# Binder mutations at the surface of a DUF427 protein

An N-terminal methionine, the very first residue of its chain, forms part of the binding site on the target, a DUF427 domain-containing protein from Alcanivoracaceae. All structures and binding outcomes described here are computed predictions, not experimental measurements.

Target sequence: MKAIWRGQVIAQSNQTIVLGGHHYFPRATVDERFLVKTSLSGQHRLAGPLYYFDLHSPDGGTLANGAWHAPEAPGELAILADHIAFEASVQVTS

Starting 84-residue minibinder: GPPPTILVRIVIDDIASEAELVARGEAAAARLVIDPRGVTVRQRPIRRDGDTGRWSVEFDVRIPVDAEVAAAAARGDFDYPKRR

Structure prediction before any mutation:
């Protein structure tokens, strides 16, 4: 699975998790140079608190809140704690 | 009726050999089950991409939840990113 944004591969993994229609990539497979941590948080009914990143491209493009993770995901969802999901405008393809 | 669940899917793709694919699938499914009571795992059919010759498999992991949570998930309401 690849995550493609602005014509660039920002994540690539042979193993991803789908929850709620979003692909979650292991954090180690994400190119963190594209990620800018924000102070925005949200709440996922199952995964608990969500914390957001902006996406910043070397070409100057940005996507506010374009990625998130659930580092406190409980129980059977604890595997998601080390994964990152992307906003729907990021193309996910195999 | 059946107990309410949500679906979590494990996707393993772009693998060069079927044997490696199966090994990865077994390891991944084992990591999701902390309390096996009520959680079910179904392996979908193994697939080979006709263009690349590379292997893939998906696992459907159904996790028991309260009926309110399952209903919200069915409506798409359980996802909470700021932009939709």
């Amino acid at each position: 699975m690849k995550a493609i944004w602005r014509g660039q591969v920002i994540a690539q993994s042979n193993q991803t998790i789908v929850l709620g229609g979003h692909h979650y990539f292991p954090r180690a497979t994400v190119d963190e140079r594209f990620l800018v941590k924000t102070s925005l948080s949200g709440q996922h009914r199952l995964a608990g608190p969500l914390y957001y990143f902006d996406l910043h491209s070397p070409d100057g493009g940005t996507l506010a809140n374009g990625a998130w993770h659930a580092p406190e995901a409980p129980g059977e969802l604890a595997i998601l704690a080390d994964h990152i999901a992307f906003e729907a405008s990021v193309q996910v393809t195999s | 009726g059946p107990p309410p669940t949500i679906l979590v899917r494990i996707v393993i793709d772009d693998i060069a050999s079927e044997a490696e694919l199966v090994a990865r699938g077994e390891a991944a499914a084992a990591r999701l089950v902390i309390d096996p009571r009520g959680v079910t795992v179904r392996q979908r059919p193994i697939r080979r991409d006709g263009d690349t010759g590379r292997w893939s498999v998906e696992f459907d992991v159904r996790i028991p939840v309260d009926a309110e949570v399952a209903a919200a998930a069915a409506r798409g309401d359980f996802d909470y990113p700021k932009r939709r």

The binder's first strand pairs with the target backbone at N14, T16 and V18, while binder F78 rests among target L19, G20, H44, R45 and L46. Mutations always refer to the binder, and each design is built on and compared with the best so far, the incumbent.

## 1. V8R and D13A

The predicted interaction of the V8R/D13A design loses much strength against the incumbent. On the first strand, V8 grazes target I17, V18, L19 and L77, while D13 hydrogen-bonds to target M1 and N14. The mutant cannot be placed reliably, but arginine plausibly suits the hydrophobic surroundings poorly.

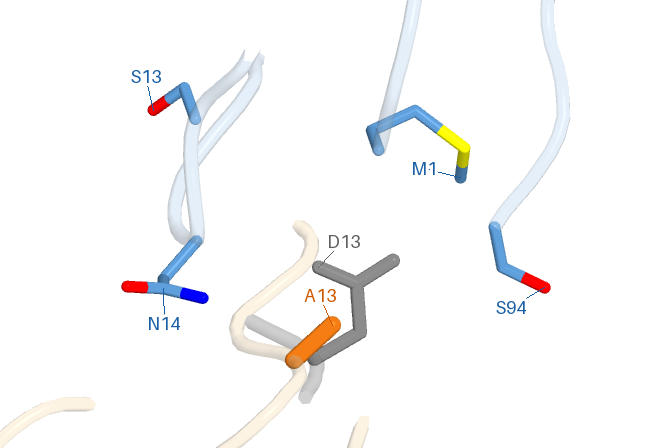
D13A overlaid on the incumbent's pose near target M1 and N14, with the old side chain gray, the new orange and target residues blue. Only one of the repeated predictions is pictured each time, with dashes for its possible hydrogen bonds; the text follows the consensus of the predictions, so the two can differ.

## 2. R9K, I63N and F78Y

With R9K, I63N and F78Y, the binder's modelled hold is far looser. K9 preserves the backbone pairing with target V18, but N63 scarcely reaches target E76, and Y78 retains only target H44 among phenylalanine's partners. Lost packing probably outweighs a new salt bridge from binder D77 to target R45.

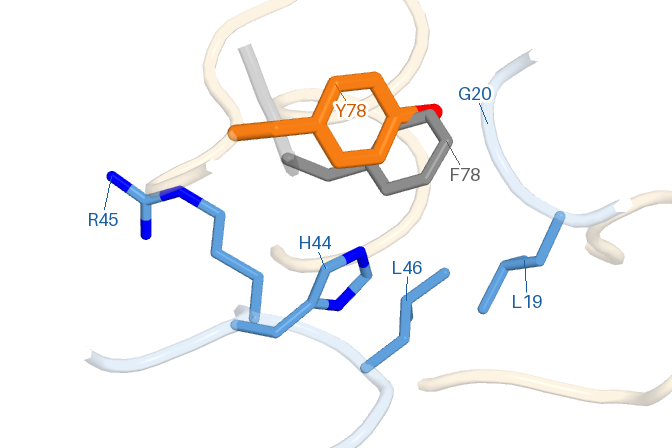
F78Y with target L19, G20, H44, R45 and L46.

## 3. D13N and L32T

Together, D13N and L32T leave predicted affinity about unchanged, and neither is kept. N13 reproduces aspartate's contacts with target M1 and N14, suggesting that the charge is dispensable. In the first helix, T32 gives up leucine's packing against target I79 at little apparent cost.

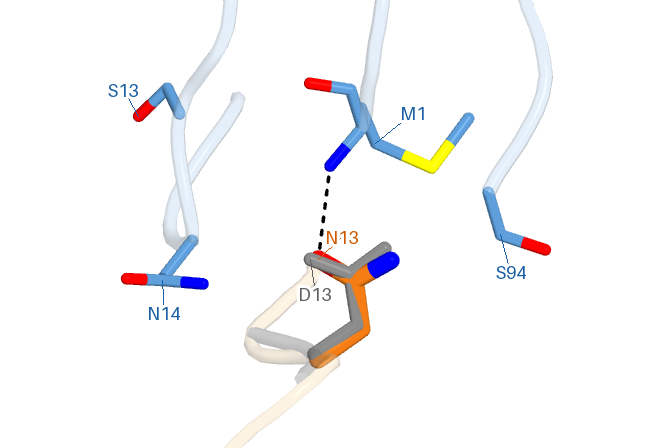
D13N with target M1, S13, N14 and S94.

## 4. V65T and F78M

The loop mutations V65T and F78M greatly reduce predicted affinity. V65 only brushes target L46, whereas F78 contacts both the L19–G20 and H44–L46 segments of the target. Replacing the ring is the likelier cause, although no dependable model of the complex is available to support this.

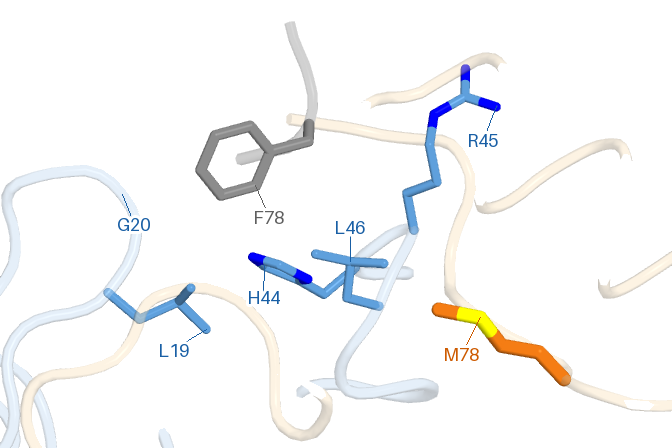
F78M overlaid on the incumbent's pose near target L19, H44 and L46.

## 5. V8W, D13M and D14R

The V8W/D13M/D14R design makes a much weaker computed interaction than the incumbent. W8 packs more extensively than valine, against target I17, L19, L77, I79 and L80. However, M13 and R14 forfeit hydrogen bonds to target M1 and N14, and binder I6 and I15 lose their packing. The added bulk may unseat the first strand.

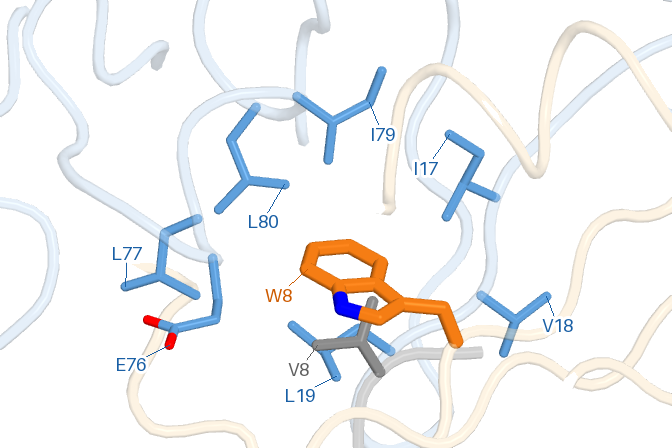
V8W with target I17, L19, L77, I79 and L80.

## 6. I10V and D79A

With I10V and D79A, the predicted hold is tighter, and this design becomes the incumbent. V10, like isoleucine, only skims target T16, while position 79, in the fifth strand, shifts its light contact from target G20 and H22 to Q43 and H44.

The benefit may be indirect. Binder R24 gains a hydrogen bond to target N14, D77 a salt bridge to target R45, and I34 packing against target E76, although other contacts with target N14 and L19 lapse.

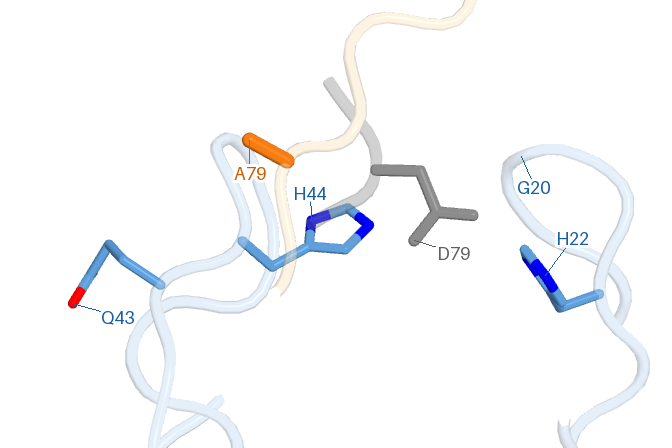
D79A with target G20, H22, Q43 and H44.

## 7. D13N and D14R

D13N and D14R leave expected affinity essentially where it stands, and the incumbent stays. N13 preserves the hydrogen bonds to target M1 and N14. R14 brings a positive charge near target K2, and binder R24 loses its hydrogen bond, without evident net penalty.

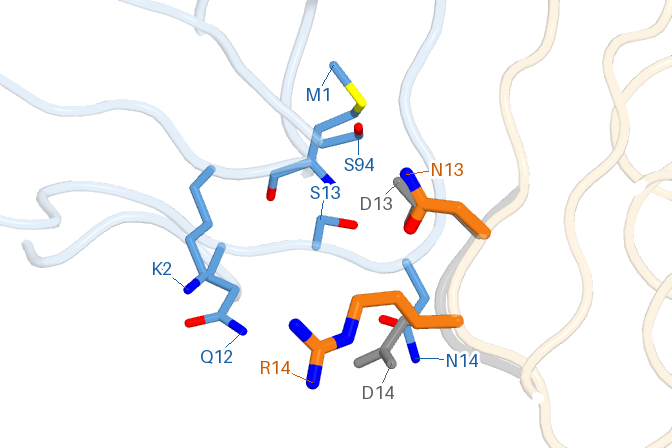
D13N and D14R with target M1, K2 and N14.

## 8. R9E, I12A and R84S

The R9E, I12A and R84S mutations sharply reduce predicted affinity. The original side chains lie against target V18, Q15 and L40, respectively. Shortening them plausibly removes support from both ends of the binder chain, but the mutant's placement is too uncertain to tell.

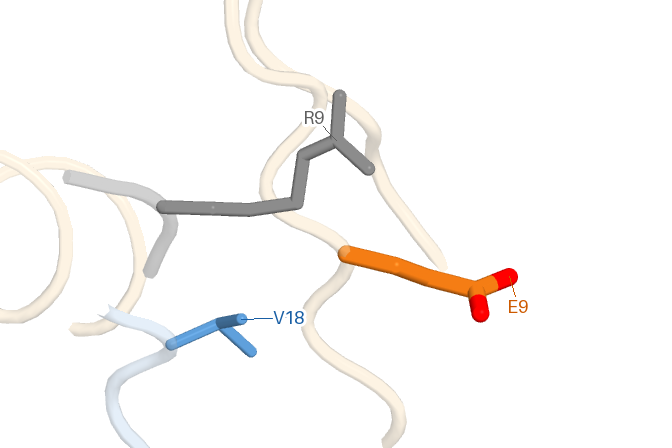
R9E overlaid on the incumbent's pose beside target V18.

## 9. L7I, P81M and R83Q

The modelled interaction of L7I/P81M/R83Q roughly keeps the incumbent's strength, and the design is set aside. M81 retains proline's contact with target L40 and also reaches Y52. Binder positions 7 and 83 are peripheral before and after, which may explain their tolerance.

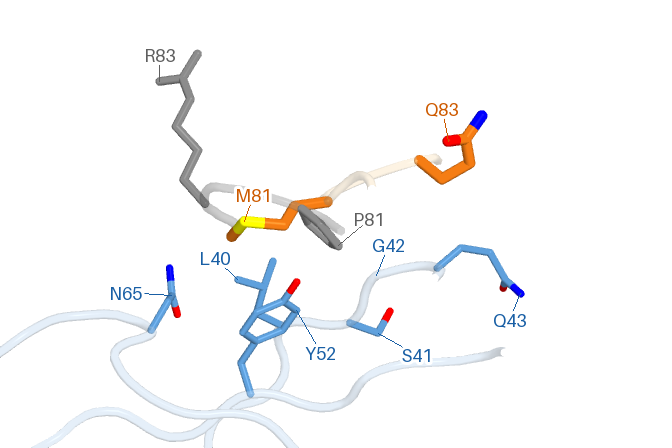
P81M and R83Q with target L40, Y52 and N65.

## 10. V8T, P81L and R84E

With V8T, P81L and R84E, the computed hold is much looser. T8 settles against target L19, but neither L81 nor E84 maintains its predecessor's packing against target L40. Binder D35 also approaches the similarly charged target E76, and packing at target M1 and I79 diminishes, suggesting a widespread disturbance.

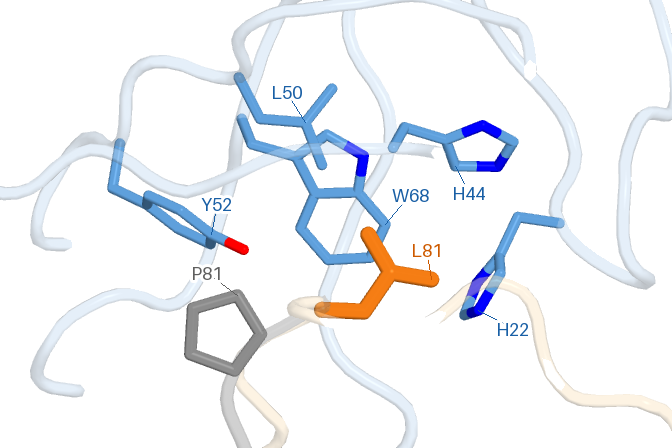
P81L near target H44 and Y52, with the old binder overlaid on the new pose.

## 11. P81F and R83K

P81F and R83K make no appreciable difference to predicted affinity and are not retained. F81 adds target Y52 to the existing L40 contact, while K83 loses arginine's marginal contacts. As with methionine, reaching the tyrosine brings no apparent advantage.

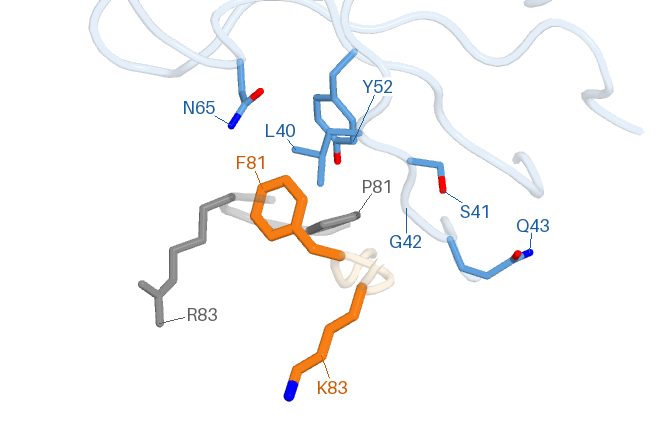
P81F and R83K with target L40, Y52 and N65.

## 12. D13N, A72G and K82M

The D13N, A72G and K82M mutations reduce expected affinity. N13 preserves aspartate's contacts and M82 gains a backbone hydrogen bond to target S41, but G72 loses alanine's contact with target R45. Since D13N is tolerated in earlier designs, suspicion falls on glycine, which may also destabilize the second helix.

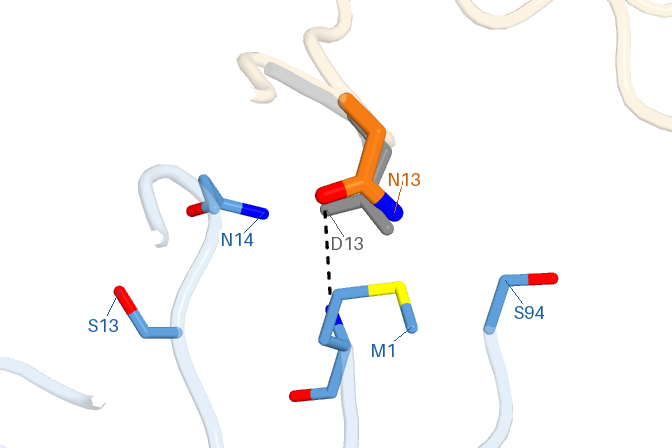
D13N beside target M1, S13, N14 and S94.

## 13. V10E and R84K

The predicted interaction of V10E/R84K falls far below the incumbent's in strength. E10 hydrogen-bonds to target Q15, but the binder shifts, and its I6, V11 and I12 lose their packing. K84 also lacks arginine's contact with target L40. The new polar contact seems a poor exchange for a well-seated strand.

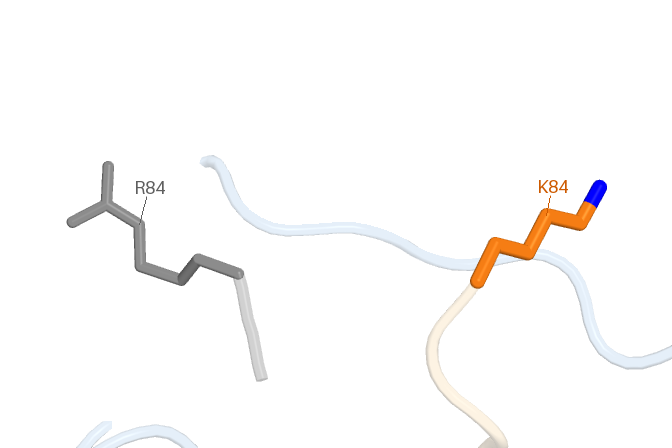
R84K with the old binder overlaid on the new pose and no target residue near enough to draw.

## 14. R42E, A73D and F78S

With R42E, A73D and F78S, the modelled hold is tighter, making this the new incumbent. E42 has no persistent target contact, and D73 merely grazes target G20. S78 surrenders the ring's packing against target G20 and L46, stays against H44 and forms a backbone hydrogen bond with R45, whose salt bridge to binder D77 disappears.

A small side chain may let the backbones approach in a way that tyrosine and methionine do not, although no design isolates this mutation.

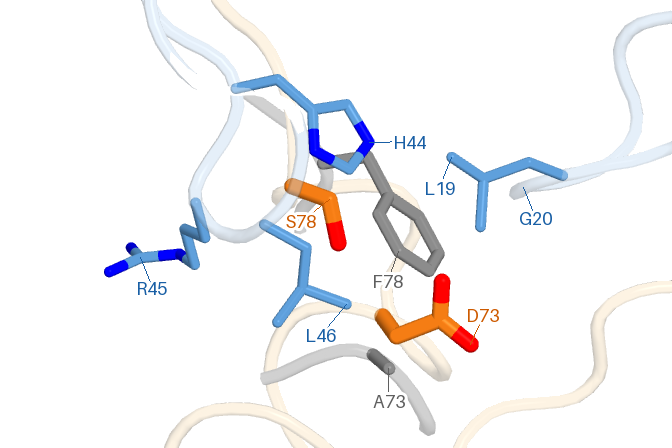
F78S and A73D with target G20, H44, R45 and L46.

## 15. I15N, I34A and A79T

I15N, I34A and A79T lower predicted affinity substantially. T79 adds target L50 to alanine's contact with H44, but N15 and A34 no longer engage target N14 and E76. The isoleucines probably supply useful packing even against these polar residues, and new contacts from binder D14 do not compensate.

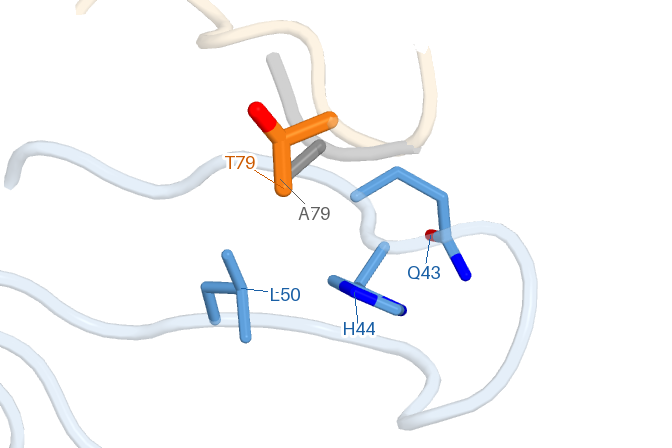
A79T with target Q43, H44 and L50.

## 16. A28N and Y80D

The A28N and Y80D mutations strongly reduce computed affinity. Position 28, in the first helix, remains marginal. Y80 lies against target Q43 and pairs with its backbone, whereas D80 does neither. Binder R9, V11 and I34 also lose packing, so the tyrosine may help orient the whole binder.

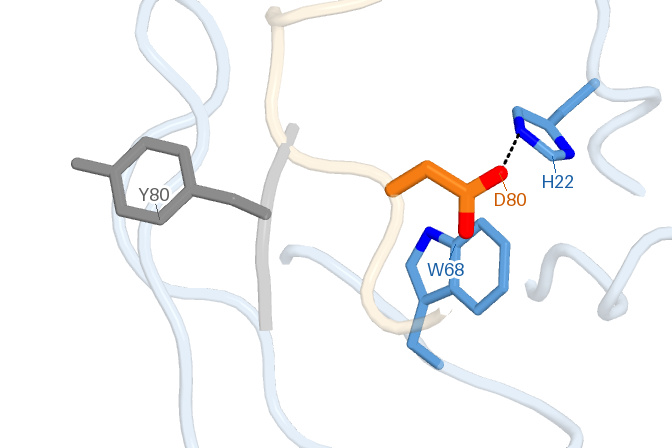
Y80D near target H22 and W68, with the old binder overlaid on the new pose.

## What the target wants from a binder

Design 14 is the best overall, carrying I10V, R42E, A73D, F78S and D79A. It is predicted to bind far better than the starting design, with a confidently modelled interface.

Final sequence: GPPPTILVRVVIDDIASEAELVARGEAAAARLVIDPRGVTVEQRPIRRDGDTGRWSVEFDVRIPVDAEVAAADARGDSAYPKRR

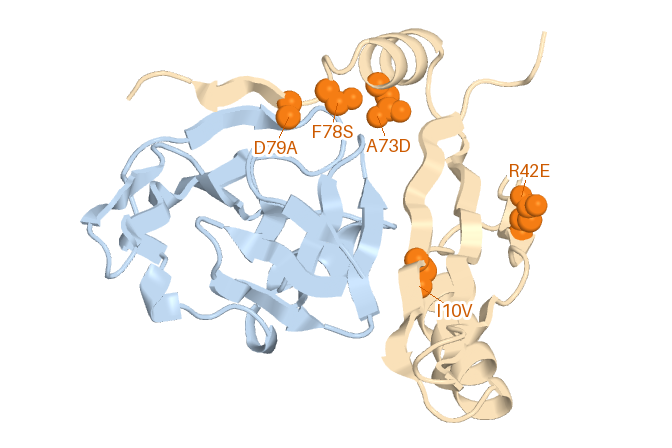
The final complex, with the target pale blue, the binder pale orange and side chains that differ from the start as orange spheres.

The predictions favor backbone pairing along two stretches of the target. Binder R9, V11 and D13 pair with target V18, T16 and N14, while binder S78, Y80 and K82 pair with target R45, Q43 and S41. Nonpolar side chains support this framework, with binder I6 and V69 against target L46, I12 against target Q15, I15 against target N14, and I34 and I63 against target E76.

Because mutations come in groups, individual preferences remain inferences. On the binder, the models favor compact hydrophobic residues at 8 and 10, alanine at 72, small residues at 78 and 79, tyrosine at 80 and arginine at 84. Position 13 accepts aspartate or asparagine, and 81 accepts proline, methionine or phenylalanine. The predictions disfavor charge or bulk at 8, charge at 10, trimming the interface isoleucines, and new local contacts that come at the expense of packing along the paired strands.